Student: The target is a phage protein, with this sequence: MTLDEFKKSGLELEHDCIVIDDDNQTNIIKFWFEAVSTRDTNELIKVYVATDWAVEFSFNVMVDDTPETLIHMAESCIKDAYNDENV

The starting minibinder is: MKYLKFIYFIVKKALKKLVKSKIPEKARYTFQANYEGKPHTFLVDVFYEEDPDRGVILRYIVYDLSDPSIPPQDFGFRMSKERRRRRVRRILRR

Modelled complex:
Amino acid sequence: MTLDEFKKSGLELEHDCIVIDDDNQTNIIKFWFEAVSTRDTNELIKVYVATDWAVEFSFNVMVDDTPETLIHMAESCIKDAYNDENV
Amino acid sequence: MKYLKFIYFIVKKALKKLVKSKIPEKARYTFQANYEGKPHTFLVDVFYEEDPDRGVILRYIVYDLSDPSIPPQDFGFRMSKERRRRRVRRILRR
Repeated sequence: MTLDEFKKSGLELEHDCIVIDDDNQTNIIKFWFEAVSTRDTNELIKVYVATDWAVEFSFNVMVDDTPETLIHMAESCIKDAYNDENV
Repeated sequence: MKYLKFIYFIVKKALKKLVKSKIPEKARYTFQANYEGKPHTFLVDVFYEEDPDRGVILRYIVYDLSDPSIPPQDFGFRMSKERRRRRVRRILRR
């Protein structure tokens, strides 16, 4: 994914991560992406995932990564952290 | 997505070892796993880093020793005191 593709993808908008807690209640954690890129290039190096829950993580972006793959990765990380499973 | 998901799998393995070792300031682990039907060896450096804008970050640098054409993969995680307090409050409401 290039930086131009990232900016057009809607990844910087809020997304909902739906998590079922221990009391079987639905919780919604909002998250969004911030890019790290090289100046004067269209190269996306990595992304930060910020949340309204005060967790934050980052990972590298590969050329063949899509918005869907990044969203799925972010959801997996958020769900693992929310359930206190090895984060 | 396949590689990114696999890198996260390796990060989780390193975290499990880090917790078992009572979370030293830094550690280095080696893992072997099959990726796309071929054995890969991964070297993982795990350490804390202070970032002036983001605070204390737990960083993982994953080296794929079986494919040097792939640059080292950087994974970061931070959890604030607010998240920990919210989780404790949820547990205590039982």

Tutor: Every structure and change in binding here is a prediction, not a measurement.

Student: Does L15K weaken binding?

Tutor: No, it is predicted to strengthen it. In the binder's first helix, Leu15 rests against target Asn86 and Val87, whereas lysine only grazes Asn86. Binder Phe77 also gains contact with target Phe57. A positive charge may suit this acidic region. The mutant becomes the template, the best design so far, on which further substitutions are made.

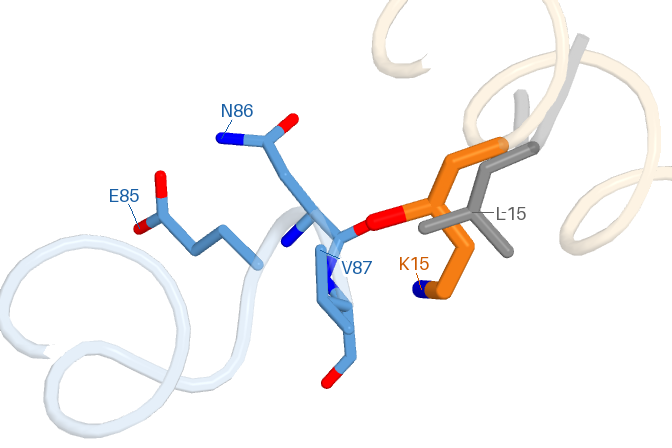
L15K near target Glu85, Asn86 and Val87, with the old side chain gray, the new one orange and target residues blue. The close-ups each come from a single predicted structure, whose polar contacts are dashed; the text goes by what most predictions agree on, which may be fewer bonds.

Student: Do L4Y and R83L together help or hurt?

Tutor: They hurt predicted binding badly. Binder Leu4, in the first helix, lies against target Phe59 and Met73, and Arg83, in the second, against target Trp53 and Ala54. The mutant cannot be placed reliably, and this pair alone doesn't show which substitution is responsible.

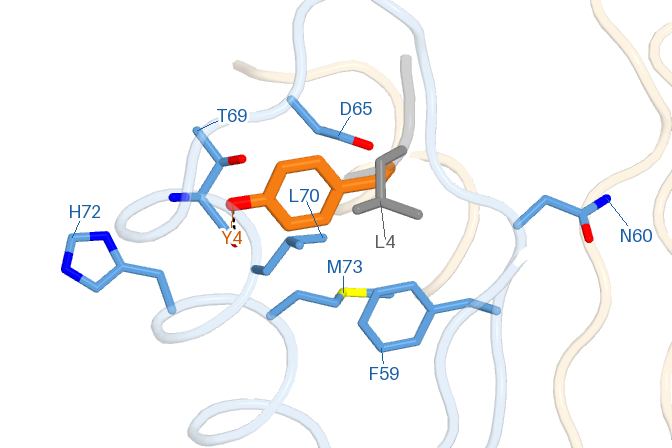
L4Y among target Phe59, Thr69, Leu70 and Met73.

Student: Is the mutant with D74H and R83N a tighter or looser binder than the template?

Tutor: Looser, as modelled. In the binder's fourth strand, His74 loses aspartate's salt bridge to target Lys46 but pairs its backbone with target Asn60. Binder Asn83 stays against target Trp53 and Ala54, adding a hydrogen bond to Trp53. Either substitution could be at fault.

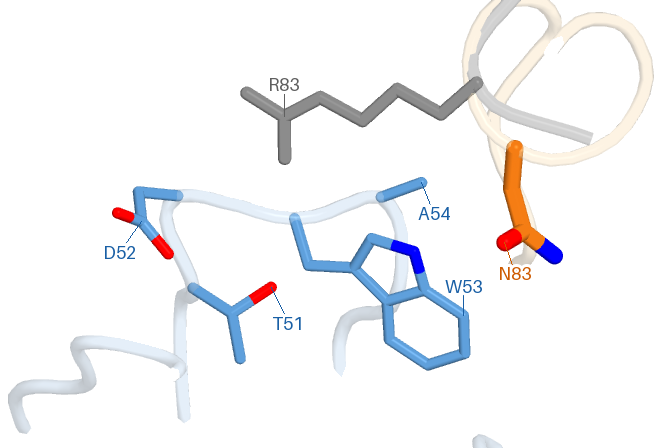
R83N beside target Asp52, Trp53 and Ala54.

Student: Is it correct that R83L alone outperforms the template?

Tutor: No, predicted binding is on par. Leucine only skims target Trp53, Ala54 and Glu56, so arginine's closer packing seems dispensable. That points to L4Y as the cause of the earlier large loss.

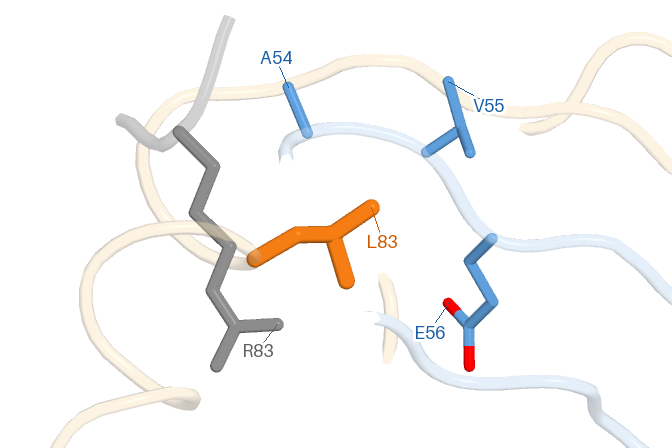
R83L near target Ala54, Val55 and Glu56, with the old binder laid onto the new pose.

Student: Does R84K weaken binding?

Tutor: No, computed binding looks unaffected. At this position in the binder's second helix, neither side chain keeps contact with the target.

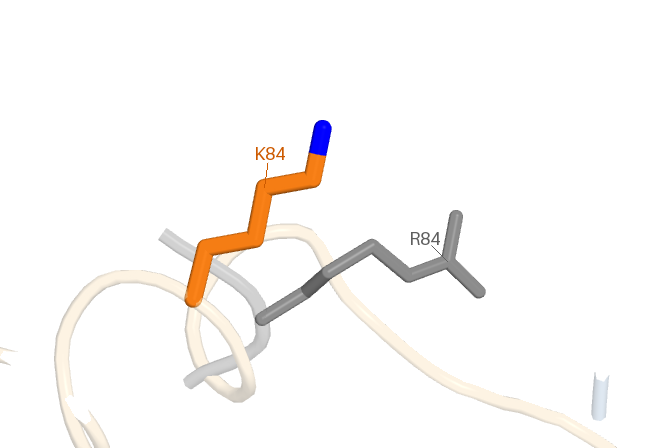
R84K, with no target residue near enough to draw.

Student: Do K2N and Y8W help or hurt?

Tutor: They are predicted to hurt. Binder loop residue 2 trades packing against target Thr69 for a hydrogen bond to Asp65. In the first helix, Trp8 keeps tyrosine's packing, but its hydrogen bond shifts from target Asp80 to Ser76. Asp80's salt bridge also passes from binder Lys12 to Lys15. That rearrangement may be costly, though the substitutions aren't separated.

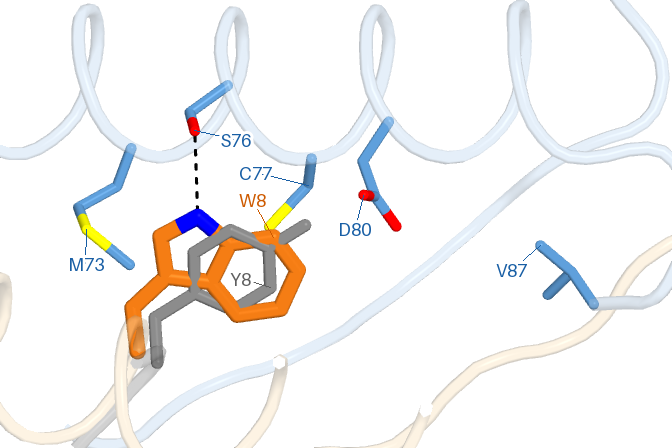
Y8W against target Met73, Ser76, Cys77 and Asp80.

Student: Does K16L make a tighter or looser binder?

Tutor: Neither; expected affinity matches the template. Although it neighbors binder Lys15 in the helix, this position has no lasting target contact as lysine or leucine.

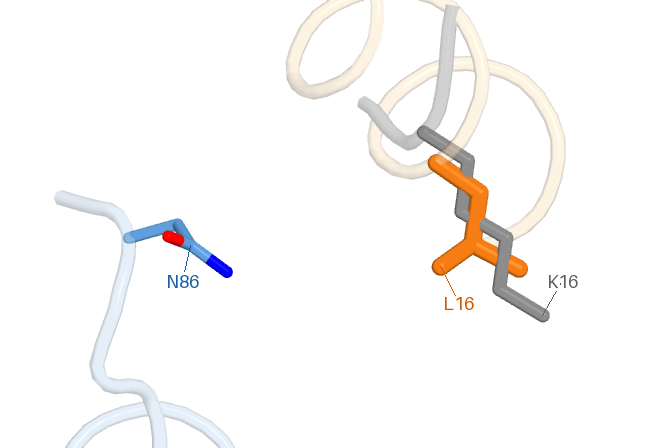
K16L near target Asn86.

Student: Does the mutant with F47E and F77L outperform the template?

Tutor: Yes, it is predicted to bind better and becomes the template. Binder position 47, in the second strand, has no stable target contact either way. In the fourth strand, Phe77 touches target Val55 and Phe57, while leucine keeps only Phe57. Binder Arg54 also loses its salt bridges to target Glu34 and Glu56 and its packing against Tyr48. These contacts don't explain the gain, and neither substitution can be credited alone.

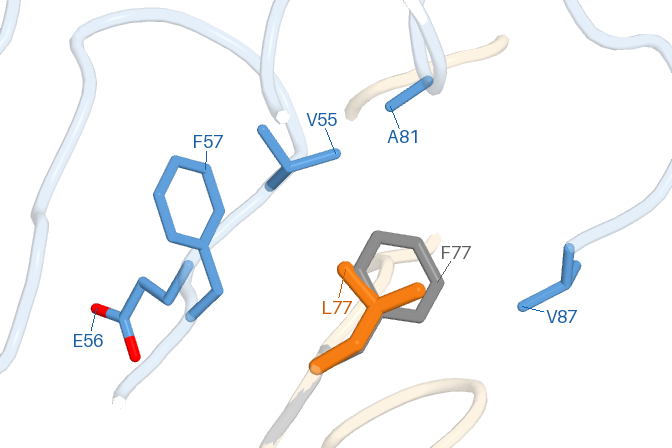
F77L among target Val55, Phe57, Ala81 and Val87.

Student: Does L4F weaken binding?

Tutor: Yes, the predicted loss is large. Binder Leu4 fits against target Phe59 and Met73, but with phenylalanine no dependable binding arrangement emerges. Together with L4Y, this suggests that the hydrophobic site has no room for an aromatic ring.

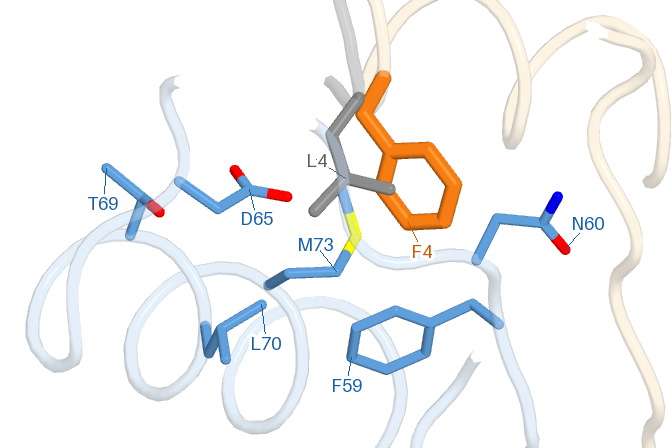
L4F among target Phe59, Asp65, Leu70 and Met73.

Student: Does Y8V help or hurt?

Tutor: It hurts greatly in the prediction. Binder Tyr8 lies across Met73, Ser76, Cys77 and Asp80 of the target's helix and hydrogen-bonds to Asp80. The mutant's placement is uncertain. Valine probably falls short of that surface, and it lacks a hydroxyl and is less suited to helices.

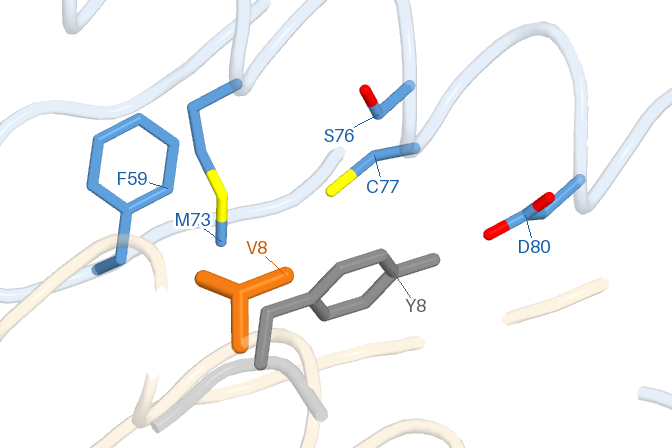
Y8V laid onto the earlier design's pose, near target Met73, Ser76, Cys77 and Asp80.

Student: Relative to the template, is K15Y tighter or looser?

Tutor: Tighter, by prediction, so it is the new template. Binder Lys15 at this stage forms a salt bridge with target Asp84. Tyrosine instead lies along the target's last residues, Glu85, Asn86 and Val87, and hydrogen-bonds to Val87's backbone. Binder Tyr8 and Leu77 gain contacts with target Asn86, and binder Met79 with target Trp53. A broad ring with a polar tip may hold this tail better than lysine or leucine.

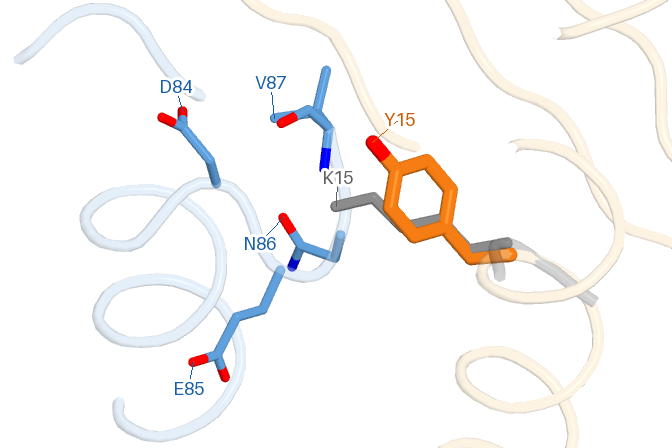
K15Y alongside target Asp84, Glu85, Asn86 and Val87.

Student: Is it correct that D74H alone outperforms the template?

Tutor: No, modelled binding is about equal. The salt bridge to target Lys46 again disappears, perhaps offset by backbone pairing with target Asn60. This hints that R83N contributes to the earlier pair's loss, although the template has since changed.

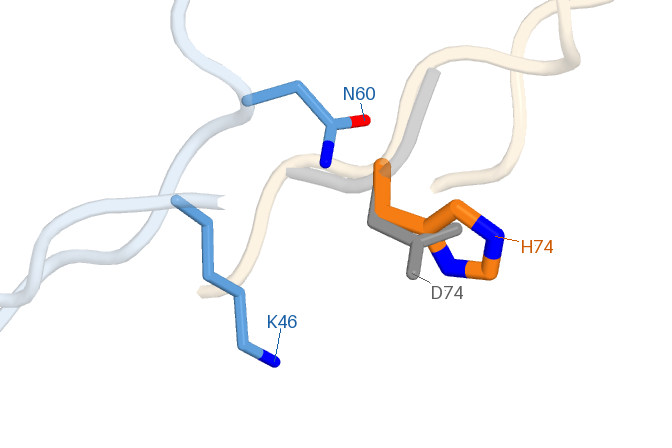
D74H near target Lys46 and Asn60.

Student: Do Y8M and R90T weaken binding?

Tutor: Yes, sharply, as computed. Binder Met8 retains target Met73 but loses tyrosine's packing against Cys77 and Asp80 and its hydrogen bonds to Asp80 and Asn86. In a binder loop, Thr90 gives up arginine's salt bridge to target Asp22. The Y8V result makes losing tyrosine a likely cause, but R90T may contribute.

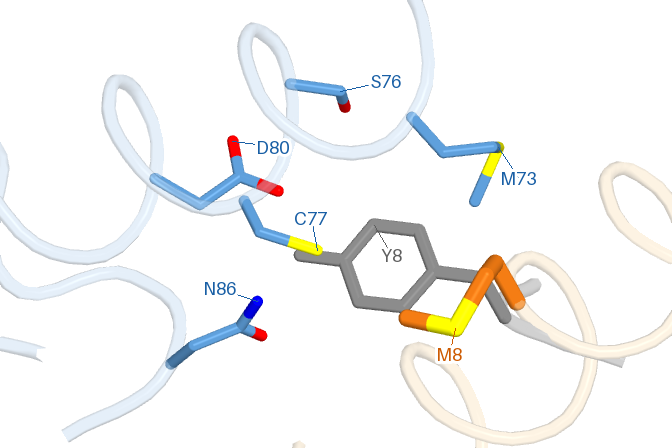
Y8M near target Met73, Cys77, Asp80 and Asn86.

Student: Does R78Y help or hurt?

Tutor: It is expected to hurt severely. This fourth-strand binder residue keeps its backbone hydrogen bond with target Glu56, but tyrosine merely leans on the glutamate where arginine forms a salt bridge. Binder Val56 and Leu58 also lose target Val87, and binder Leu77 loses target Val55. The charge pair seems to help seat the binder's sheet.

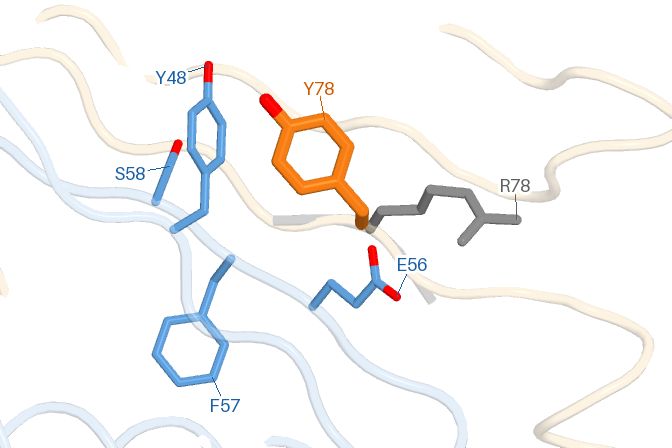
R78Y beside target Tyr48, Glu56 and Ser58.

Student: Is the P72H mutant tighter or looser?

Tutor: Neither; predicted affinity is about the same. Binder Pro72, in a loop, just brushes target Asn60. With histidine, both it and binder Gln73 hydrogen-bond to Asn60, while binder Asp74 loses its bond there, so the changes may cancel.

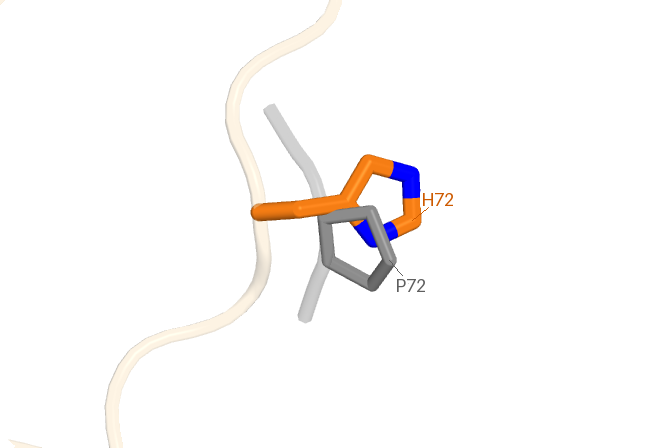
P72H, with no target residue close enough to show.

Student: Does R83K outperform the template?

Tutor: No, the two are predicted to be on par. Lysine keeps arginine's contact with target Ala54 but loses Trp53, and binder Arg90 gains a hydrogen bond to target Asn27. As with R83L, arginine appears replaceable here.

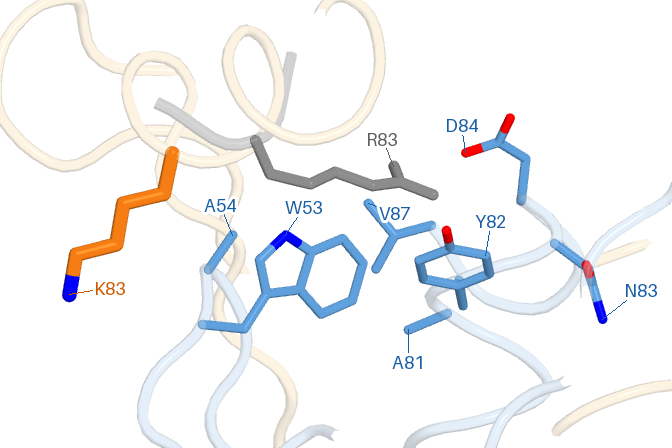
R83K near target Trp53, Ala54 and Tyr82.

Student: Which design is best overall?

Tutor: The template carrying L15Y, F47E and F77L, which is predicted to bind far better than the start: MKYLKFIYFIVKKAYKKLVKSKIPEKARYTFQANYEGKPHTFLVDVEYEEDPDRGVILRYIVYDLSDPSIPPQDFGLRMSKERRRRRVRRILRR

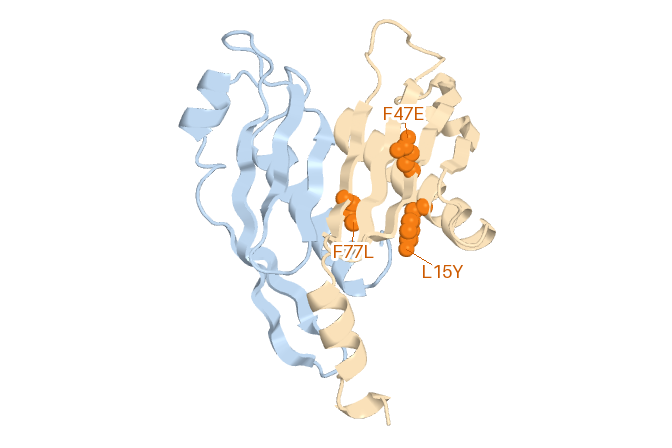
The final complex, with the target pale blue, the binder pale orange and the side chains from L15Y, F47E and F77L as orange spheres.

Student: What does this target want from a binder?

Tutor: The predictions favor a strand and a helix working together. The binder's fourth strand and adjoining loop pair backbones with the target, joining binder Gly76, Arg78 and Ser80 to target Ser58, Glu56 and Ala54. Hydrophobic binder residues Phe75, Leu77 and Met79 cover target Phe59, Phe57 and Val55, and Arg78 supplies a positive charge for target Glu56.

On the binder's first helix, they favor aliphatic Leu4 against target Phe59 and Met73, Tyr8 for packing and hydrogen bonding at target Asp80, and Tyr15 along the target's tail. Binder Lys12 adds a salt bridge to Asp80, though it is never varied.

Binder positions 16, 72, 74 and 84 tolerate the substitutions tried, and 83 accepts leucine or lysine. The predictions argue against aromatic rings at 4, replacing Tyr8, and trading Arg78's charge for tyrosine's ring.